# Mutating a nanobody against a fluoroacetyl-CoA-specific thioesterase-like protein

The target is a fluoroacetyl-CoA-specific thioesterase-like domain-containing protein from the Terrabacteria group.

Target sequence: MLSAGTTNTEEIMVSDSNTALSMGSGTLRVFATPAMIALMEGTAAQSVEPLLEKGQTTVGTEISIKHVSASPVGAHIRCESTLTEVNDRALTFEVKAYDNAGLIGEGTHHRFIVDAAKFYKKATGKLA

Starting nanobody, numbered sequentially along the chain: EVQLVESGGGLVQAGGSLRLSCVASGITVSRSSLAWYRQPPGNERDWVATINSVMISYADSVKGRFTVSRDNAKNTLYLQMNSLEPEDTATYYCWDLKNDIWGQGTLVTVSS

Computed backbone of the complex, before any changes:
């Protein structure tokens, strides 16, 4: 059942496939801010996906986070999401990420429940 | 009960290729954080790769040679290993990060 308090955890290792240098978001071989954001969004999205009605999914509408500590190649990243508010189809999450030494980022993420086929058709209609 | 069963190991010459399989039960591979680790003879387990719902990461030593993939219909995680070197000789394990469950491992031997 979709309700506030729903949680999820996702994990990844920092490697050259997800550093700021490799992704072009900075010059250092540290976990990229956009990689952390992608992990946060995916963790939140997956937490509710199995709880939705058939044919539904969620789409991201906003993310606001701080990346407060750098993680080097080889660090273990753990991301946690908590669904904090359900307002009709609008969902609000708290997202946090950690490395071996502690918290590296946190913030809020908003998602919206949509009919997957209808939403996608509207998006592809832009190319018609 | 979560179970992970690796297979596909064997003897291969340097430069060769091998594909390992990790068949999962009790979890859904497409929604899990899973990893490949390897343990060279007489050494500690080394991280090889991790896959989750968002991204894949690889250890520097295998990047460009090894590829992780999933077959969701078969609930199976794969490790495609190309351009194998004698240093890749190890017992390979898959690991469910969230539940802390390891498979029993599959031995890969790379001869020079």

All structures and binding changes here are computed predictions, not laboratory measurements.

## L34I and M55F

The first mutant carries L34I and M55F, and its predicted affinity worsens sharply. Leu34 in CDR1 has no steady target contact, whereas Met55 in CDR2 rests against target Ile12 and Ala35. The mutant cannot be placed reliably. A rigid ring may fit worse than flexible methionine, though Ile34 could also disturb the nanobody's fold.

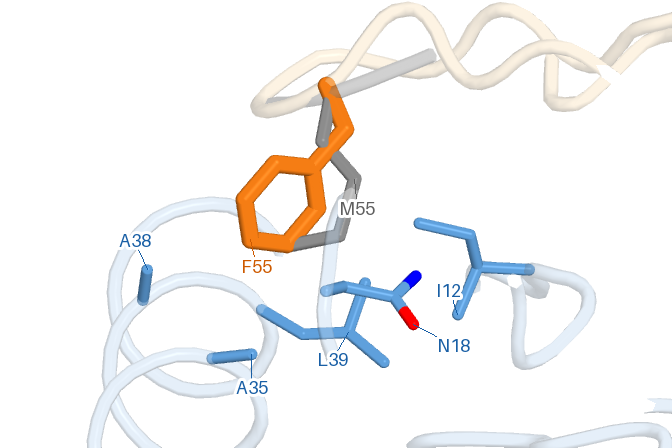
M55F beside target Ile12, Ala35 and Leu39, with the old side chain gray, the new one orange and target residues blue. Dashes in these pictures mark polar contacts in a single prediction; some don't hold up in repeat predictions, and the text doesn't count them.

## Y58V and D100K

Y58V with D100K gives a predicted affinity gain. CDR2 position 58 hydrogen-bonds to target Ser15 through its backbone, so valine preserves the bond. CDR3 position 100 makes no steady contact before or after, although lysine may suit the acidic target surface. The binder's Ser57 and Asp60 gain hydrogen bonds to target Ser15 and the Asp16 backbone, respectively. This mutant becomes the parent sequence.

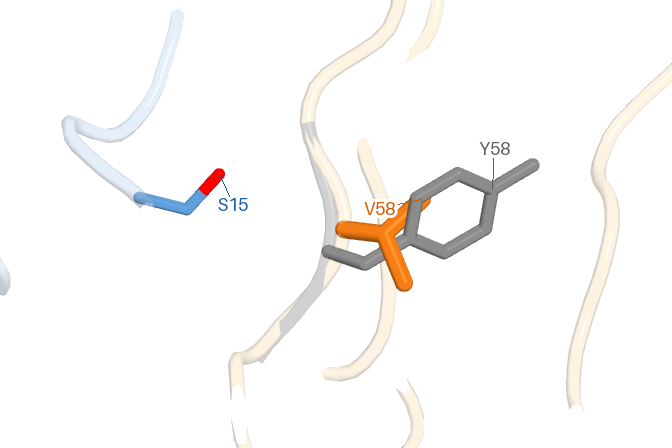
Y58V beside target Ser15.

## S33Y and T50M

Carrying S33Y and T50M, the nanobody is predicted to bind much more weakly than the parent sequence. Ser33 in CDR1 hydrogen-bonds to target Glu10, and Thr50 in CDR2 touches target Ile12. No dependable pose emerges, suggesting too little room along this target strand for one or both larger side chains.

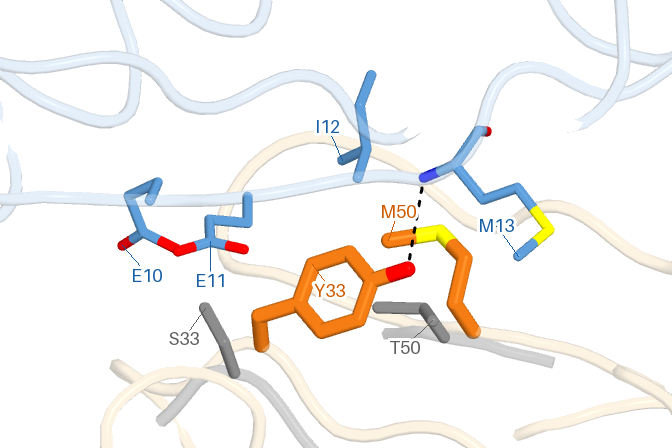
S33Y and T50M beside target Glu10 through Met13.

## T50G and N52K

With T50G and N52K, predicted affinity falls steeply. Glycine removes the side chain touching target Ile12. Lysine replaces CDR2's Asn52, which lies against target Glu10 and hydrogen-bonds to the Glu11 backbone. The pose becomes uncertain; a favorable charge may not make up for losing a short amide.

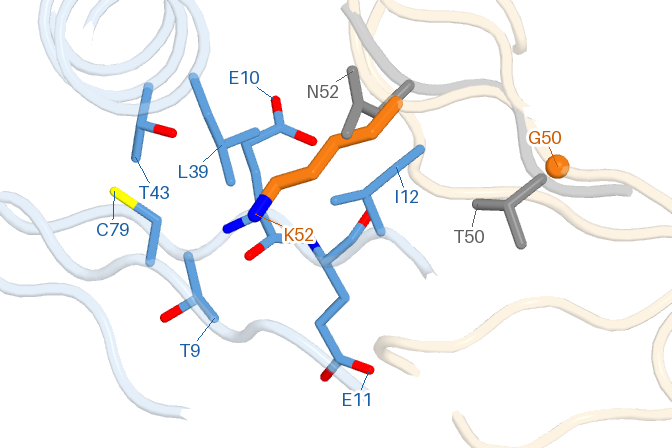
T50G and N52K overlaid on the earlier pose, near target Glu10, Glu11 and Ile12.

## R31N and N52R

R31N with N52R brings a large predicted loss. Asparagine shortens CDR1's Arg31, which leans on target Gln46, while arginine puts another long cation in place of Asn52. The mutant has no convincing pose, and either mutation could be responsible.

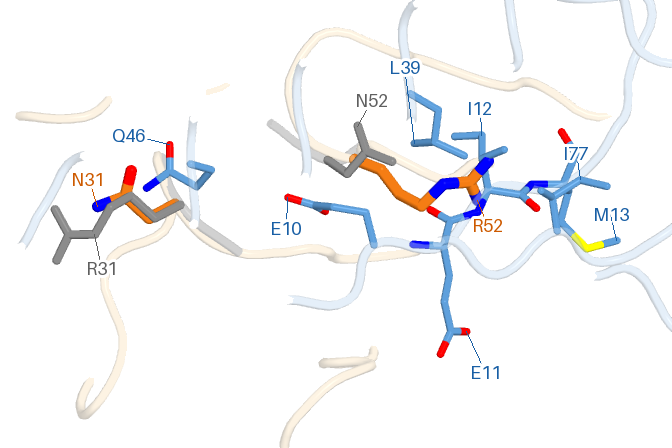
R31N and N52R overlaid on the earlier pose, near target Glu10, Glu11 and Gln46.

## S33K and S53T

Carrying S33K and S53T, the nanobody is expected to be a far weaker binder than the parent sequence. Ser33 and CDR2's Ser53 both hydrogen-bond to target Glu10, and Ser53 also touches target Gln46. The mutant finds no settled position. Lysine's length or threonine's extra methyl group may crowd this polar cluster.

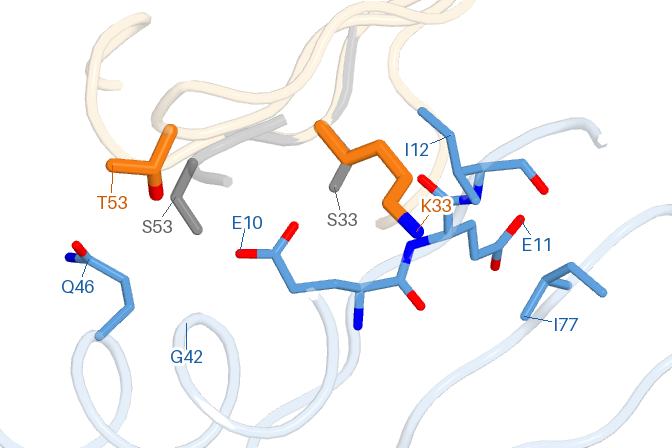
S33K and S53T overlaid on the earlier pose, near target Glu10 and Gln46.

## T50S, I56V and L97M

With T50S, I56V and L97M, predicted affinity improves greatly. Ser50 keeps the contact with target Ile12. In CDR2, Val56 makes a backbone hydrogen bond to target Ser17, which Ile56 only grazes. In CDR3, Leu97 touches only target Glu11, but the longer Met97 also reaches Ile12 and Met13.

The binder's Ser57 and Asp60 lose their recently gained bonds, while framework Lys63 forms a salt bridge with target Asp16. Closer packing along the strand may explain the gain, though no single mutation can be credited. All three enter the parent sequence.

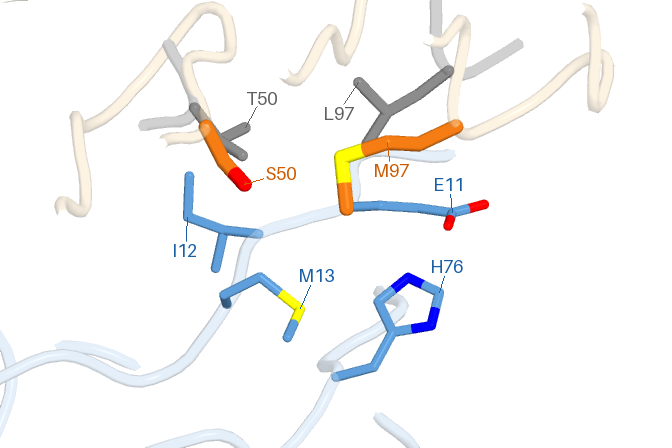
T50S and L97M beside target Glu11, Ile12 and Met13.

## M97Y and K98T

M97Y with K98T yields a predicted gain. Tyr97 keeps the contact with target Glu11 and exchanges Ile12 and Met13 for His76. Its CDR3 neighbor Lys98 touches target Thr9 and Glu11 and hydrogen-bonds to the Thr9 backbone, whereas Thr98 merely brushes Glu11. The ring's broad face may outweigh these losses. Both mutations join the parent sequence.

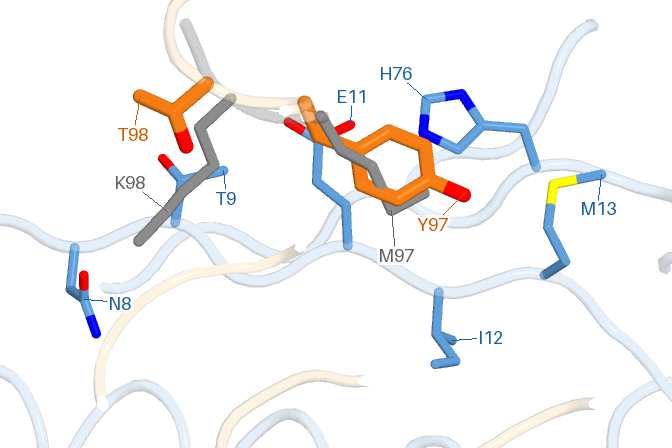
M97Y and K98T beside target Thr9, Glu11 and His76.

## V54Y, S57L and Y97L

Carrying V54Y, S57L and Y97L, the nanobody is predicted to bind far more weakly than the parent sequence. In CDR2, Val54 nestles against Ala38, Leu39 and Gly42 of a target helix, while Ser57 touches target Ile12 and hydrogen-bonds to the Met13 backbone. No reliable pose remains. Since earlier designs accommodate Leu97, crowding at 54 or 57 seems the likelier cause.

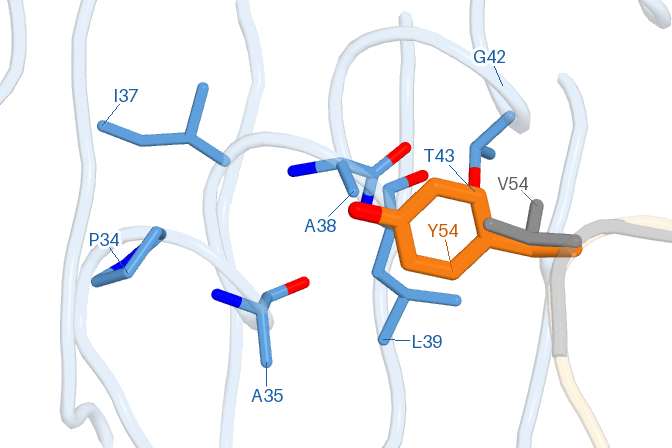
V54Y overlaid on the earlier pose, near target Ala38, Leu39 and Gly42.

## N52S and Y97L

With N52S and Y97L, predicted affinity worsens. Ser52 loses the hydrogen bond to the target's Glu11 backbone, perhaps because it is too short. Leu97 touches target Glu11 but not His76. The binder's Ser33 also loses its bond to target Glu10, although Ser53 gains one through its backbone.

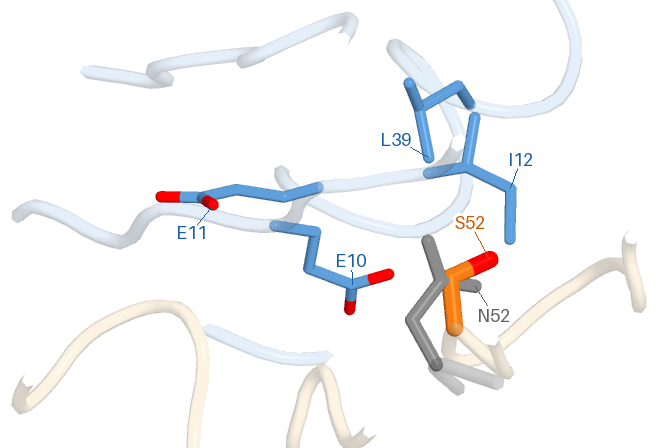
N52S beside target Glu10, Glu11, Ile12 and Leu39.

## R31Q and N52Y

R31Q with N52Y produces a large predicted loss. In the parent sequence, Arg31 lies along target Gln46 and Pro50, with a backbone hydrogen bond to Gln46. Glutamine has less reach, and tyrosine is much bulkier than Asn52. The mutant cannot be positioned with confidence, consistent with a tight space at 52, though position 31 may contribute.

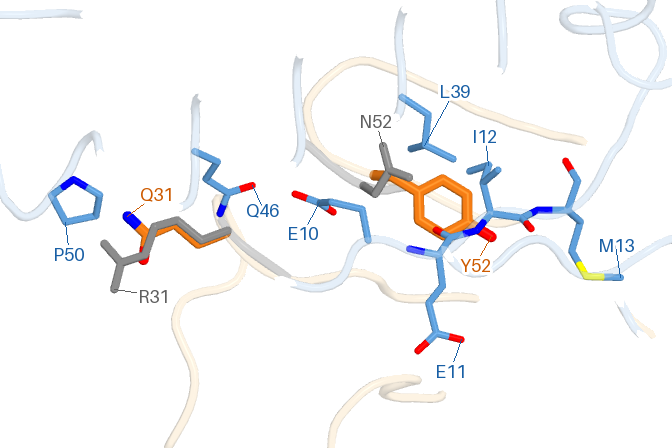
R31Q and N52Y overlaid on the earlier pose, near target Glu11, Gln46 and Pro50.

## S50N and T98I

Carrying S50N and T98I, the nanobody is expected to be a weaker binder than the parent sequence. Where Ser50 and Thr98 make only light contact, Asn50 hydrogen-bonds to the backbone of target Glu11 and Met13, and Ile98 presses against target Thr9 and Glu11. However, the binder's Arg31 loses its bond to target Gln46, and Lys63 its salt bridge to target Asp16. Local gains may come at the expense of the overall fit.

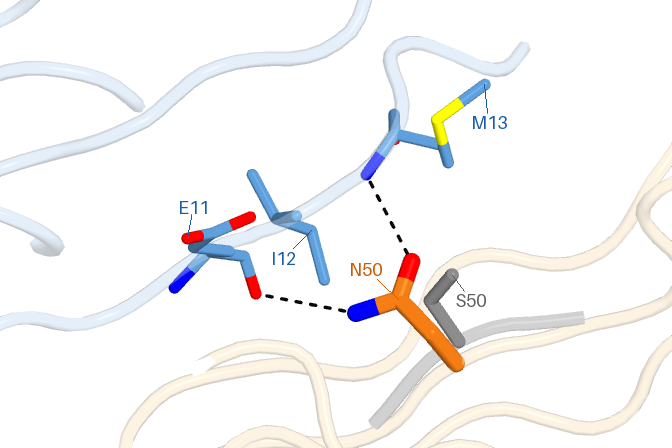
S50N beside target Glu11, Ile12 and Met13.

## R31T and S53G

With R31T and S53G, predicted affinity drops sharply. Threonine lacks arginine's reach across target Gln46 and Pro50, and glycine removes the hydroxyl of Ser53, which now bonds to target Glu10 and Gln46. The pose is uncertain, perhaps because both mutations loosen the hold on Gln46.

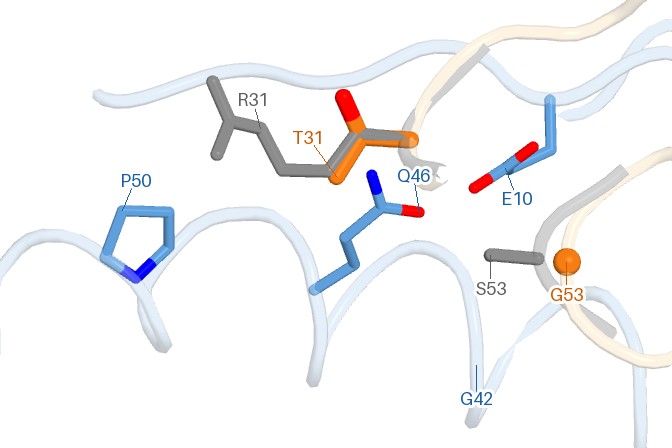
R31T and S53G overlaid on the earlier pose, near target Glu10, Gln46 and Pro50.

## S57P and T98S

S57P with T98S gives a large predicted loss. Pro57 still touches target Ile12 but has no hydrogen to donate to the Met13 backbone, and that bond disappears. So do the links from the binder's Val56 and Lys63 to target Ser17 and Asp16. Ser98 grazes target Glu11 just as threonine does, making proline the likelier cause.

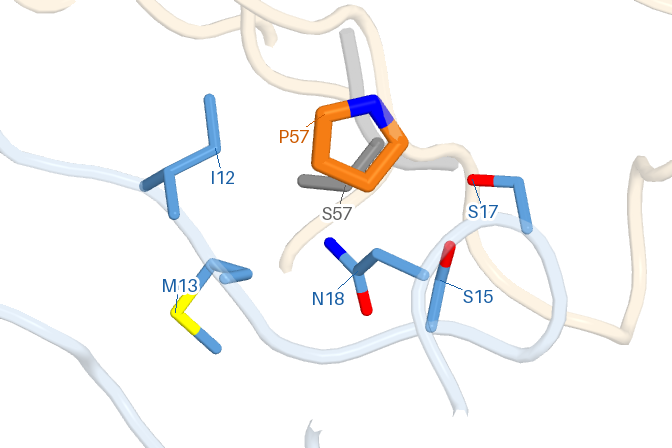
S57P beside target Ile12, Met13 and Ser17.

## S30L and S53N

Carrying S30L and S53N, the nanobody is predicted to bind more weakly than the parent sequence. In CDR1, Ser30 skims target Gln46, while Leu30 has no steady contact. Asn53 keeps the hydrogen bond to target Gln46 but loses the one to Glu10, suggesting that serine bridges the two better.

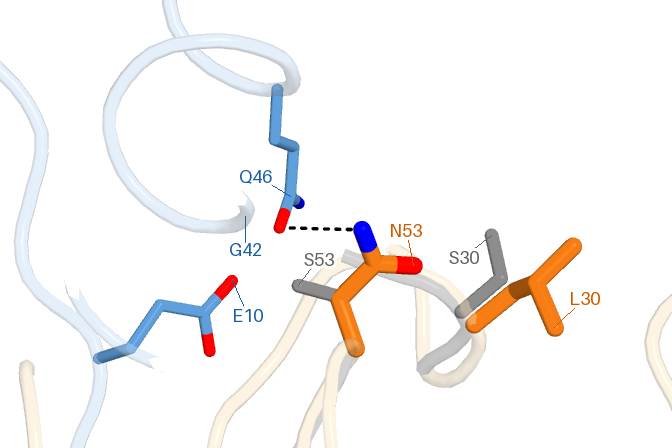
S30L and S53N beside target Glu10 and Gln46.

## R31L, V58L and Y97R

With R31L, V58L and Y97R, predicted affinity worsens greatly. The mutations replace the binder's side chains at target Gln46 and Pro50, beside Ser15, and against Glu11 and His76. No trustworthy pose results. Position 58 bonds through its backbone and accepts both tyrosine and valine, so suspicion falls mainly on the other two.

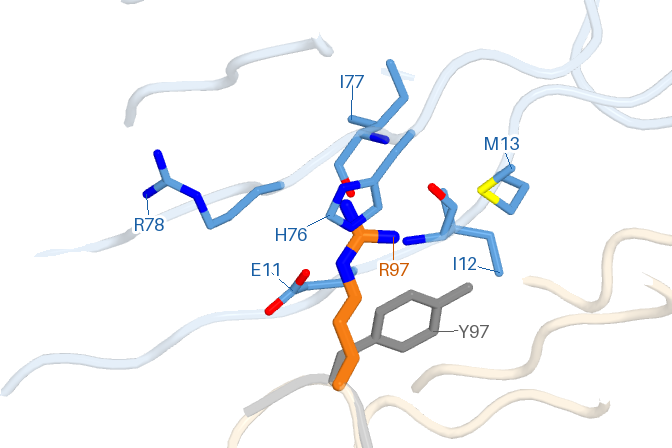
Y97R overlaid on the earlier pose, near target Glu11 and His76.

## R31N and Y97R

R31N with Y97R brings a large predicted loss. The pose is again uncertain, this time with Val58 intact. Asparagine may be too short to reach target Pro50, and arginine may pack poorly between target Glu11 and His76 despite its charge. Their effects cannot be separated.

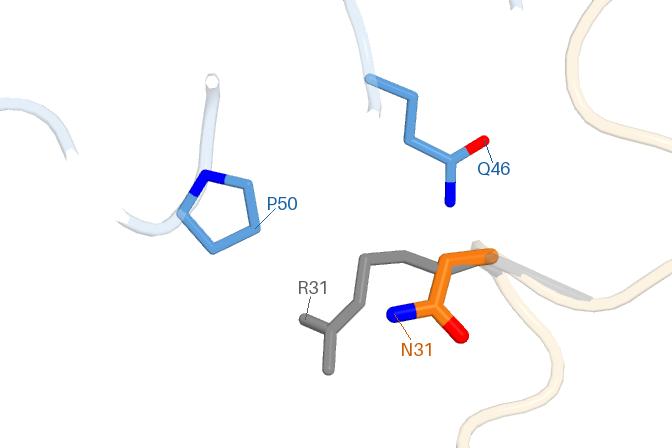
R31N overlaid on the earlier pose, near target Gln46 and Pro50.

## The resulting design

The best design is the parent sequence established by M97Y and K98T. Relative to the start, it carries T50S, I56V, L97Y, K98T, Y58V and D100K. Its interface is modelled with confidence, and its predicted binding is far stronger.

Final sequence: EVQLVESGGGLVQAGGSLRLSCVASGITVSRSSLAWYRQPPGNERDWVASINSVMVSVADSVKGRFTVSRDNAKNTLYLQMNSLEPEDTATYYCWDYTNKIWGQGTLVTVSS

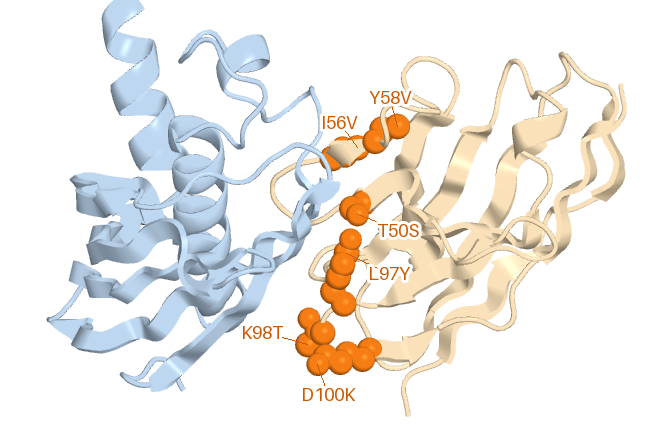
The final complex, with the target pale blue, the nanobody pale orange and side chains that differ from the start as orange spheres.

## What the target wants from a binder

The predictions favor small polar side chains along the target's Glu10–Met13 strand: serine at binder positions 33, 50, 53 and 57, and asparagine at 52. Against the target's helical surface, they favor compact Val54, flexible Met55 and long Arg31. Tyrosine at 97 is favored for covering target Glu11 and His76.

At the target's loops, the binder's Val56 and Val58 supply backbone hydrogen bonds to Ser17 and Ser15, while framework Asp60 and Lys63 pair with target Arg29 and Asp16, respectively.

The predictions disfavor bulk at binder positions 33, 50, 52 and 54, proline at 57, replacing Arg31, and putting long cations at 33, 52 or 97 simply to match nearby glutamates. Because every mutant combines mutations, these preferences are inferences, but together they suggest that fit and hydrogen-bond geometry matter more here than added charge or extra contacts.